The target is a Spy/CpxP family protein refolding chaperone from an unclassified Sulfurihydrogenibium.

Target sequence, possibly a single domain: MKKLKVAMLTLTLGIGLIGNSFAMEDLPEKPHQQAEKMPGNYENHFKKLKQKLNLTDEQLNQIKEIKKQEKEEIKNFFAKEYKNPLLEATKSGKFDRKAFQETATENAKEISGIKAKYLEKMFNVLNDQQRQKFIDYTKKKMERMHDIIANH

Starting minibinder: MSEKEKREKIAKELYTQVLGPVSDEEVKEILESDDAPIIFFYLFESLTSSGVELSEDALDVLLNYSINFF

Backbone model:
Amino acid sequence: MKKLKVAMLTLTLGIGLIGNSFAMEDLPEKPHQQAEKMPGNYENHFKKLKQKLNLTDEQLNQIKEIKKQEKEEIKNFFAKEYKNPLLEATKSGKFDRKAFQETATENAKEISGIKAKYLEKMFNVLNDQQRQKFIDYTKKKMERMHDIIANH
Amino acid sequence: MSEKEKREKIAKELYTQVLGPVSDEEVKEILESDDAPIIFFYLFESLTSSGVELSEDALDVLLNYSINFF
């Protein structure tokens, strides 16, 4: 029941965004030379990851590099290979439901493939005890995510 | 406007698209909370699966906050 509400919310927001090519059109452009500077709490999240998994400094540095490479690869996918499902579905002037679903599914396949590759790399950095802590921590985050979504 | 304020404005718009209206104060609290990677992972998954056009700045915000979910 609540999962259907989330799906309906996503579809509604997608439809609303057609008329305003993403609510971001009115936002200022990227700041000048400091566009890559990370949010102030970004390093706090790595500090928490180190504490939660009991990582060494070397392991943390390896994970930071893995996450940097993952981010770069996802950005490259969006720049070069991503296809907008709505644009693909409406090329004829009518709505092609199959083209929408196939395009969205192919994008998801590629993005999840990138994420899976980098999760495997991160898992290889961890020892068996750290892997179990990571799994437990991820389960807690998934439960928290469902709680957040259910209350919206 | 500062770089922090720009990220907050983008984050507010991304949140609003998927989860509904949110105040400026709530966005600031979310971005500093332990929930930020969780929320932005969900936003990333929702937006990238729905055919929403994402600007480079929006993608940066989504990735920077969600990458630490795992």

All structures and effects on binding described here come from computation, and none has been measured.

Round 1 makes the replacements Asp35Ala and Glu45Ala in helix 3 of the starting binder, the initial baseline. Asp35 forms a salt bridge with target Arg144 and rests against Ile148, while Glu45 pairs with target Lys115. The change is predicted to be severely damaging. No reliable complex emerges, plausibly because alanine can sustain neither charge pair.

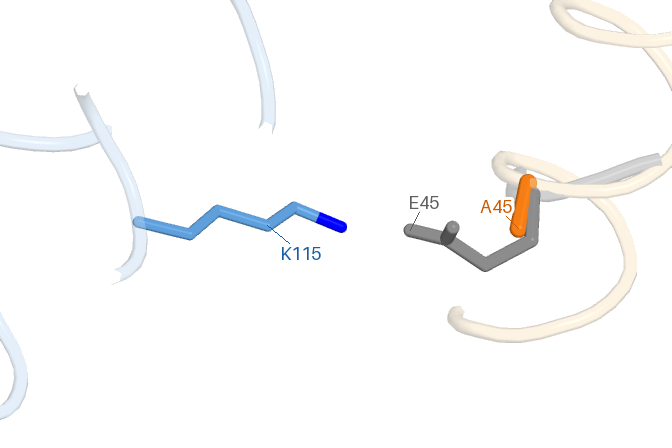
Glu45Ala overlaid on the baseline pose near target Lys115, with the old side chain gray, the new one orange and target residues blue. Each close-up shows one of several predicted models, with close polar atoms joined by dashes; some don't hold up in repeat predictions, and the text doesn't count them.

Round 2 combines Pro37Gln in helix 3, where the proline has no consistent target partner, with Leu59Ala in helix 4, where the leucine lies against target Phe78. The pair is predicted to be very damaging. The binder shifts and Gln37 hydrogen bonds to target His45, but Ala59 loses Phe78, probably because a methyl group is too short to cover the ring.

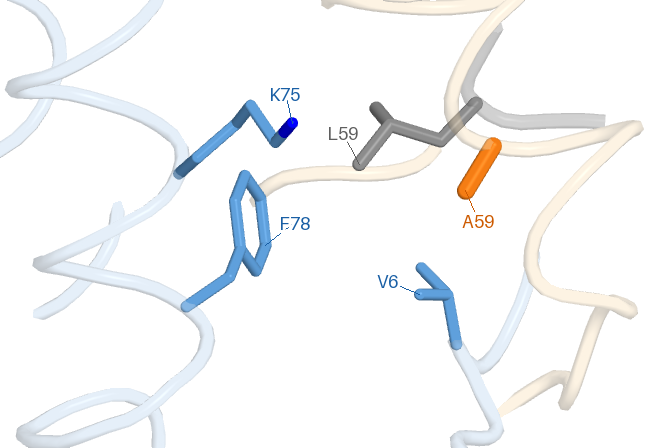
Leu59Ala with target Val6, Lys75 and Phe78.

Round 3 introduces Glu13Trp, Ile38Leu and Ile39Thr. Glu13 sits off the interface in helix 1. In helix 3, Ile38 nestles among target Lys141, Arg144 and Met145, and Ile39 meets Ile148. This set is predicted to be severely damaging, leaving no dependable pose. Reshaping one isoleucine and making its neighbour polar may spoil a close hydrophobic fit, though the tryptophan could also contribute.

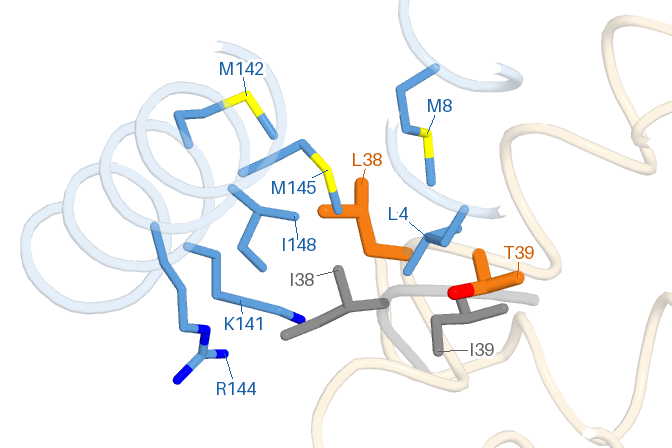
Ile38Leu and Ile39Thr with target residues including Lys141, Arg144, Met145 and Ile148.

Round 4 shortens side chains through Gln17Asn, Glu53Asp and Glu56Asp. Of the original residues, only the loop residue Glu53 engages the target steadily, by a hydrogen bond to Asn84. The result is predicted to be strongly damaging. Asp53 keeps that bond and Asp56 gains a salt bridge to target Lys75, but the binder moves, and its helix 4 loses packing against target Lys75 and Glu70 and a backbone bond to Lys141. Those losses may outweigh the new charge pair.

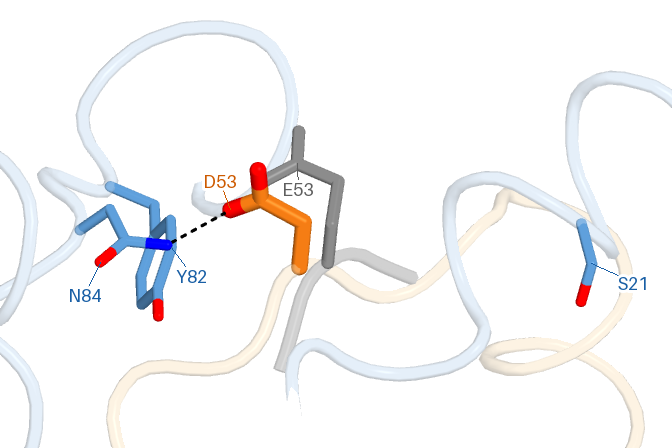
Glu53Asp with target Ser21, Tyr82 and Asn84.

In round 5, helix 1 receives Lys6Glu, Lys9Met and Tyr15Phe. Neither lysine has a regular target contact, whereas Tyr15 leans on target His152. Together they are predicted to be damaging. None of the new residues holds the target, and in the shifted pose binder Leu19 also leaves His152. The missing hydroxyl may matter, as may the loss of positive charge from an already acidic binder.

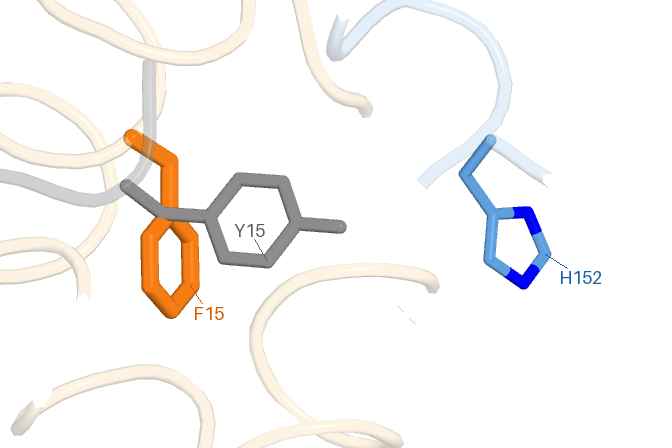
Tyr15Phe with target His152.

Round 6 tests Ser50Gly, Leu54Val and Ile67Val. Ser50 in helix 3 has no stable partner, and Leu54 in the following loop grazes target Phe22. Ile67 in helix 4 lies against target Lys67 and Glu70, with a backbone hydrogen bond to the lysine. The combination is predicted to be severely damaging. No trustworthy pose remains to explain why, although glycine could loosen the end of helix 3.

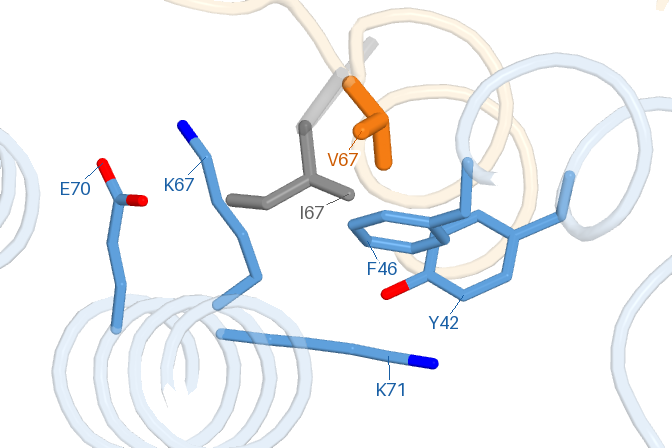
Ile67Val with target Tyr42, Phe46, Lys67, Glu70 and Lys71.

Round 7 pairs Glu32Asp in helix 2 with Asn68Leu in helix 4. Glu32 only brushes target Asn41, and Asn68 rests on target His45. The pair is predicted to be advantageous and becomes the baseline. In an adjusted pose, Asp32 hydrogen bonds to target Asn41 and makes a backbone bond with Lys48. Leu68 settles against target Tyr42, His45 and Phe46 and adds a backbone bond with Lys141. Leucine likely suits this aromatic cluster better than a polar amide does, but either replacement could account for the gain.

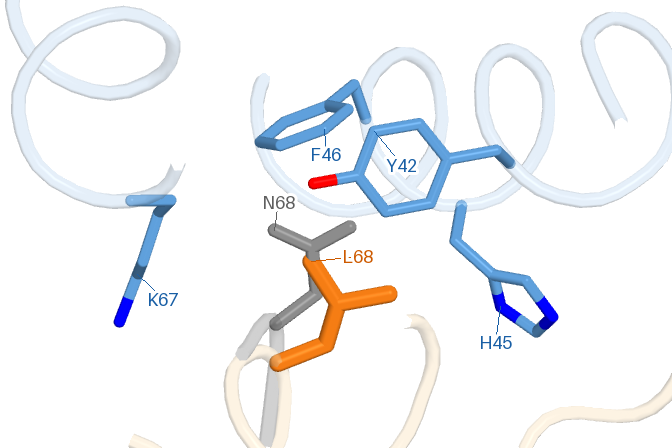
Asn68Leu with target Tyr42, His45, Phe46 and Lys67.

Round 8 applies Asp35Glu and Pro37Ile at the start of helix 3. Asp35 still contacts target Arg144 and Ile148, and Pro37 now touches target His45. The replacements are predicted to be damaging. Glu35 retains the salt bridge but not Ile148, Ile37 stays on His45, and binder Leu19 comes away from target His152. The right charge may be insufficient if a longer side chain, or the removal of proline, reseats the helix.

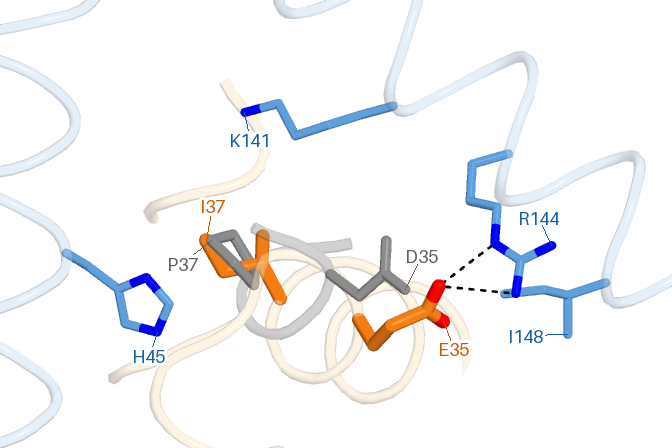
Asp35Glu and Pro37Ile with target His45, Lys141, Arg144 and Ile148.

Round 9 brings Leu19Val, Glu45Asp and Ser50Asn. Leu19 in helix 1 holds target His152 through packing and a backbone hydrogen bond, Glu45 pairs with target Lys115, and Ser50 has no steady contact. These are predicted to be highly damaging. Val19 keeps only the packing, Asn50 skims target Thr10 and Leu11, and Asp45 loses the salt bridge. Aspartate may simply be too short to reach the lysine.

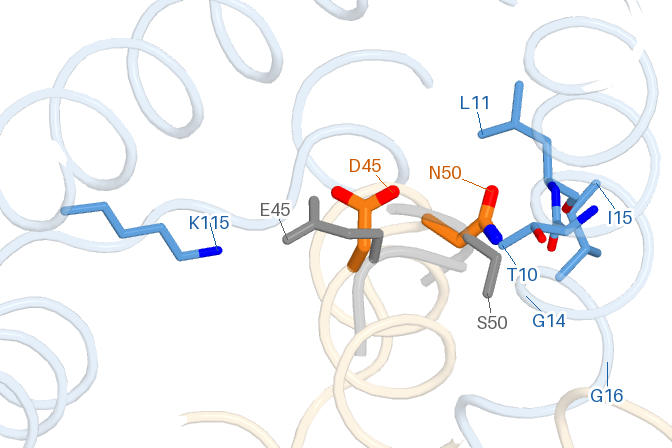
Glu45Asp and Ser50Asn with target residues including Thr10, Leu11 and Lys115.

Round 10 alters helix 3 with Tyr42His and Phe44Arg. Binder Tyr42 sits on target Ile149, and Phe44 lies against target Phe78, Ile111 and Lys115. The outcome is predicted to be damaging. His42 finds no lasting partner, and Arg44 makes only glancing contact with target Ile74 and Ile111. These largely nonpolar surfaces probably favor large hydrophobic rings over more polar side chains.

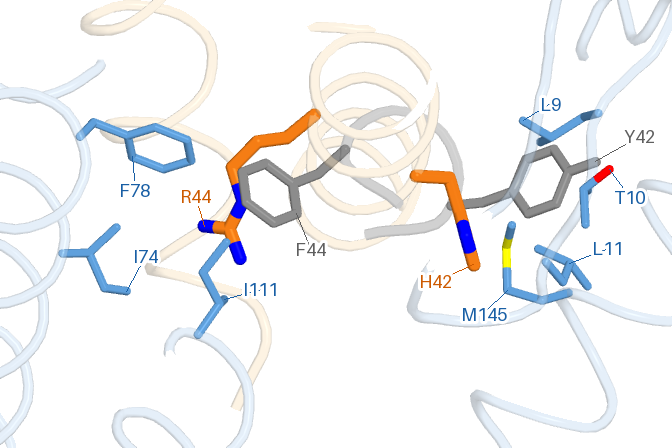
Phe44Arg and Tyr42His with target residues including Ile74, Phe78, Ile111 and Met145.

Round 11 makes Asp35Lys and Phe41Leu, changing the partner of target Arg144 and the helix 3 ring that covers target Met145. This is predicted to be severely damaging, and no credible complex forms. Lysine would put a positive charge beside the arginine, and leucine offers the methionine less surface, so both are plausible causes.

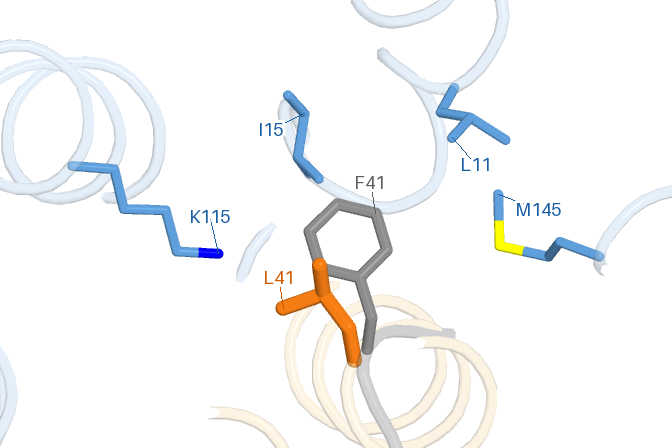
Phe41Leu overlaid on the baseline pose, with target Leu11, Ile15, Lys115 and Met145.

Round 12 joins Tyr15Leu to Gly51His. Tyr15 contacts target His152, while Gly51, in the loop after helix 3, lightly touches target Tyr82 and Asn84. The pair is predicted to be damaging. His51 gains a backbone bond to target Asn84 and packs against Leu86 and Phe100, but Leu15 lets go of His152, and helix 2 loses its backbone bonds with target His45 and Lys48. Like round 5, this hints that position 15 prefers tyrosine.

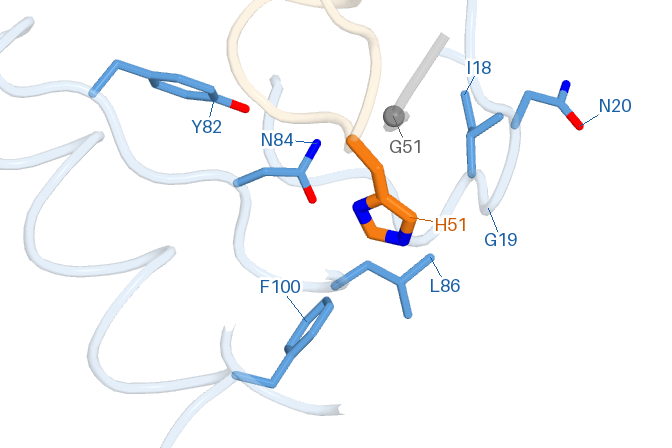
Gly51His with target residues including Tyr82, Asn84, Leu86 and Phe100.

Round 13 tries Tyr15Gln, Glu45Phe and Phe69Trp. Tyr15 and Glu45 contact target His152 and Lys115, respectively. Phe69 in helix 4 packs against target Lys141 and Met142, with a backbone bond to the lysine. The set is predicted to be severely damaging and gives no reliable pose. Phenylalanine cannot form the salt bridge and tryptophan may crowd its site, but the effects cannot be separated.

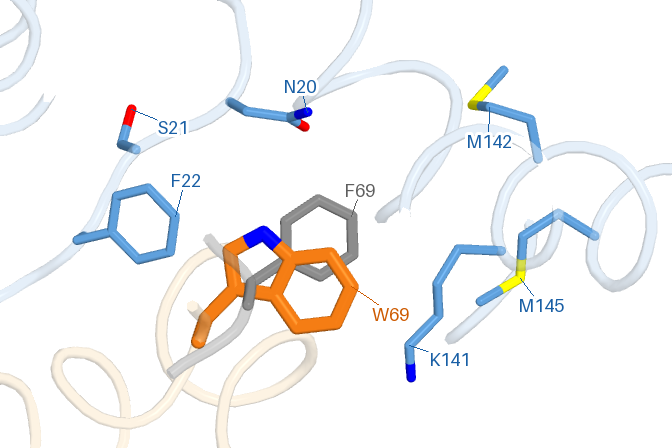
Phe69Trp with target residues including Lys141, Met142 and Met145.

Round 14 uses Glu45Gln, at the salt bridge to target Lys115, and Glu53Pro, at a loop residue that now just grazes target Met24. They are predicted to be damaging. Neither new residue holds the target, and binder Ile38, Phe41 and Phe44 each lose some packing. Glutamine has the length of glutamate without its charge, so this round and round 9 suggest that position 45 needs both, although proline may also distort the loop.

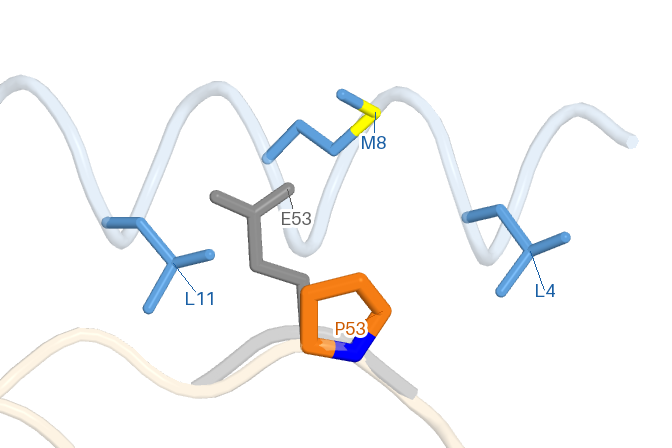
Glu53Pro, with the old binder overlaid on the new pose, near target Leu4, Met8 and Leu11.

Round 15 consists of Tyr42Lys and Leu54Asn. Binder Tyr42 rests on target Ile149, and Leu54 has no consistent target contact. The change is predicted to be very damaging, with no dependable complex. Lysine is probably a poor match for the nonpolar surface, and asparagine might weaken the binder's own packing.

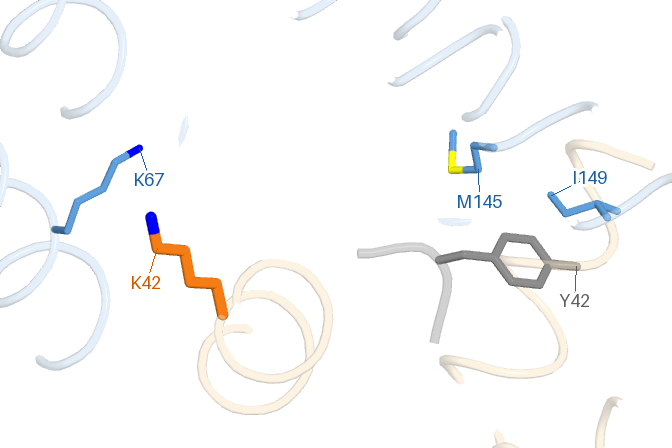
Tyr42Lys overlaid on the baseline pose, with target Lys67, Met145 and Ile149.

Round 16 exchanges aliphatic residues through Val52Leu and Leu68Val. Val52 in the loop brushes target Ser21, while Leu68 contacts target Tyr42, His45, Phe46 and Lys141. The exchange is predicted to be strongly damaging. Leu52 picks up target Ile18, but Val68 loses all steady contact, and binder Phe69 gives up its backbone bond with Lys141. Hydrophobicity alone seems insufficient at position 68, as valine likely falls short of the aromatic cluster.

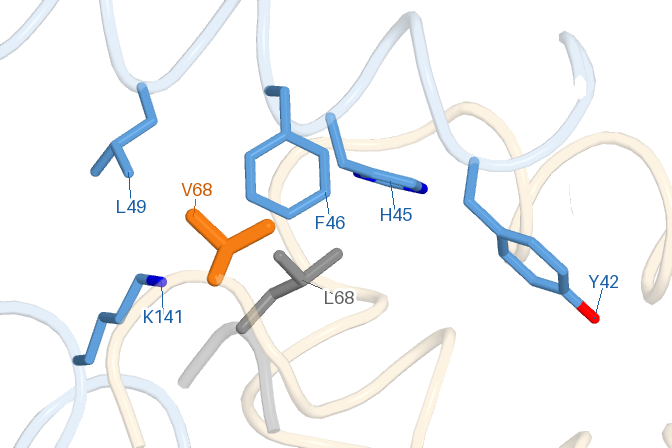
Leu68Val with target Tyr42, His45, Phe46, Leu49 and Lys141.

Round 17 makes Ser49Ala and Gly51Glu around the end of helix 3. Ser49 hydrogen bonds to the backbone of target Leu17, and Gly51 skims target Tyr82 and Asn84. The pair is predicted to be highly damaging. Ala49 loses the bond and only grazes target Leu11, while Glu51 reaches target Asn84, Leu86 and Phe100, as histidine does in round 12. The missing bond may matter, and the turn may depend on glycine's flexibility.

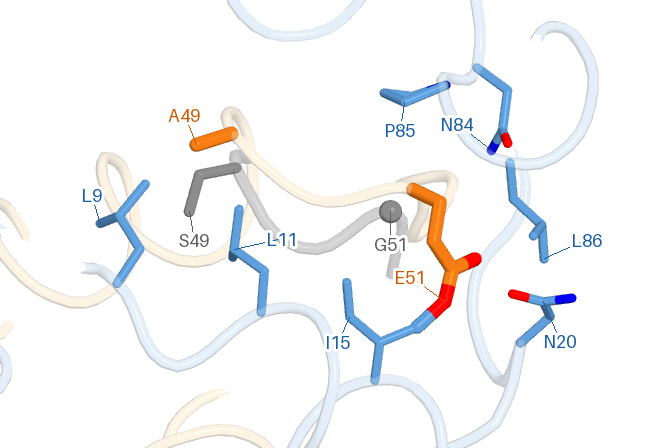
Gly51Glu and Ser49Ala with target residues including Leu11, Asn84, Pro85 and Leu86.

Round 18 changes helix 4 with Leu59Asn and Phe69His. Leu59 lies against target Lys75 and Phe78, and Phe69 against target Lys141 and Met142. These replacements are predicted to be severely damaging. No convincing pose is found, probably because polar groups now occupy sites that rely on hydrophobic packing.

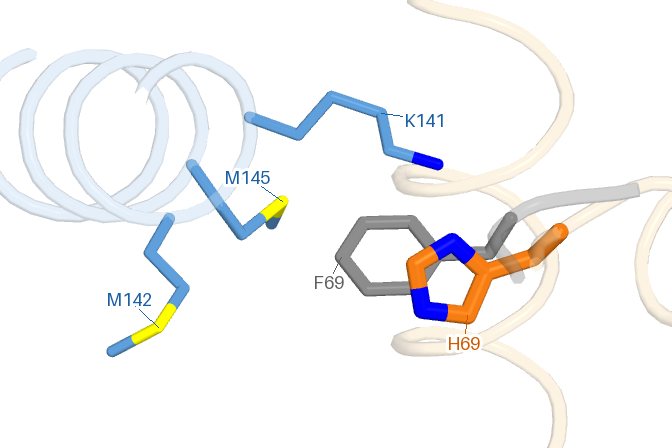
Phe69His with target Lys141, Met142 and Met145.

Round 19 combines Leu19Phe, Glu26Arg and Ile67Val. Leu19 holds target His152, Glu26 in helix 2 has no steady partner, and Ile67 contacts target Lys67 and Glu70. The combination is predicted to be advantageous and becomes the baseline. The pose shifts, yet Phe19 and Val67 keep their predecessors' contacts and Arg26 stays off the interface, so the contacts do not explain the gain. A ring may fit His152 better, but that is untested on its own. Val67 is evidently acceptable here, which suggests that the other replacements drive the loss in round 6.

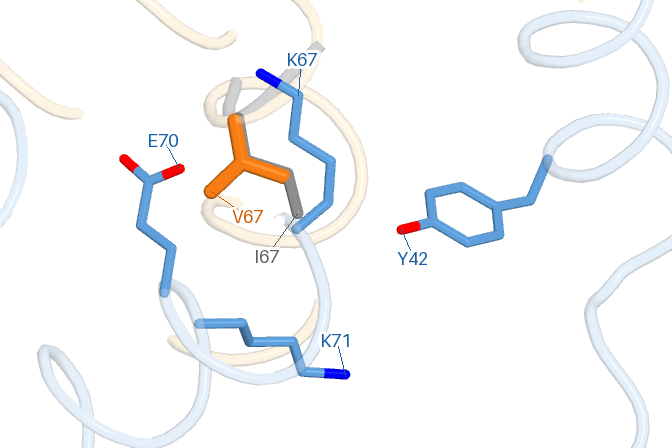
Ile67Val with target Tyr42, Lys67, Glu70 and Lys71.

The best design overall comes from round 19. It carries Leu19Phe, Glu26Arg, Glu32Asp, Ile67Val and Asn68Leu, is predicted to bind better than the starting design, and has a confidently modelled interface.

Final sequence: MSEKEKREKIAKELYTQVFGPVSDERVKEILDSDDAPIIFFYLFESLTSSGVELSEDALDVLLNYSVLFF

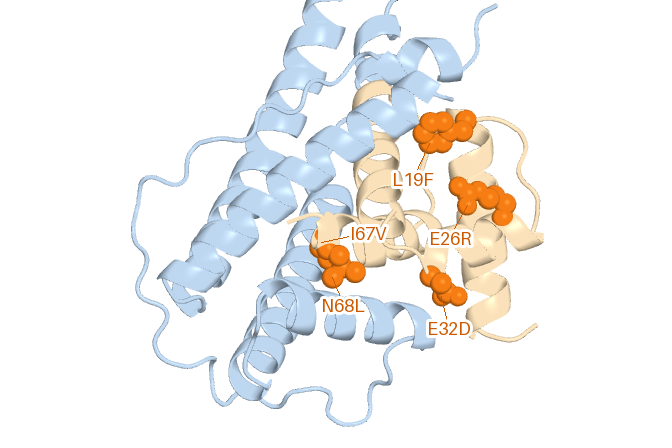
The final complex, with the target pale blue, the binder pale orange and side chains that differ from the start shown as orange spheres.

Against this target, the predictions favor a binder whose helices 3 and 4 present well-fitted hydrophobic side chains, though every position was tested only in combination with others. In helix 3, Ile38, Ile39, Phe41 and Tyr42 cover the target surface around Met145, Ile148 and Ile149, and Phe44 meets target Ile74, Phe78 and Ile111. In helix 4, Leu59 covers target Phe78, Leu68 reaches target Tyr42, His45 and Phe46, and Phe69 lies against target Lys141 and Met142. Position 67 can take isoleucine or valine.

The favored charges are aspartate at binder position 35 for target Arg144 and glutamate at position 45 for target Lys115. At the edges, the best design has Tyr15 and Phe19 near target His152, Asp32 by target Lys48, and glycine at position 51. The predictions argue against neutralizing, reversing or resizing the acids at 35 and 45, putting smaller or polar residues at the hydrophobic sites, and adding loop contacts at the expense of the main interface.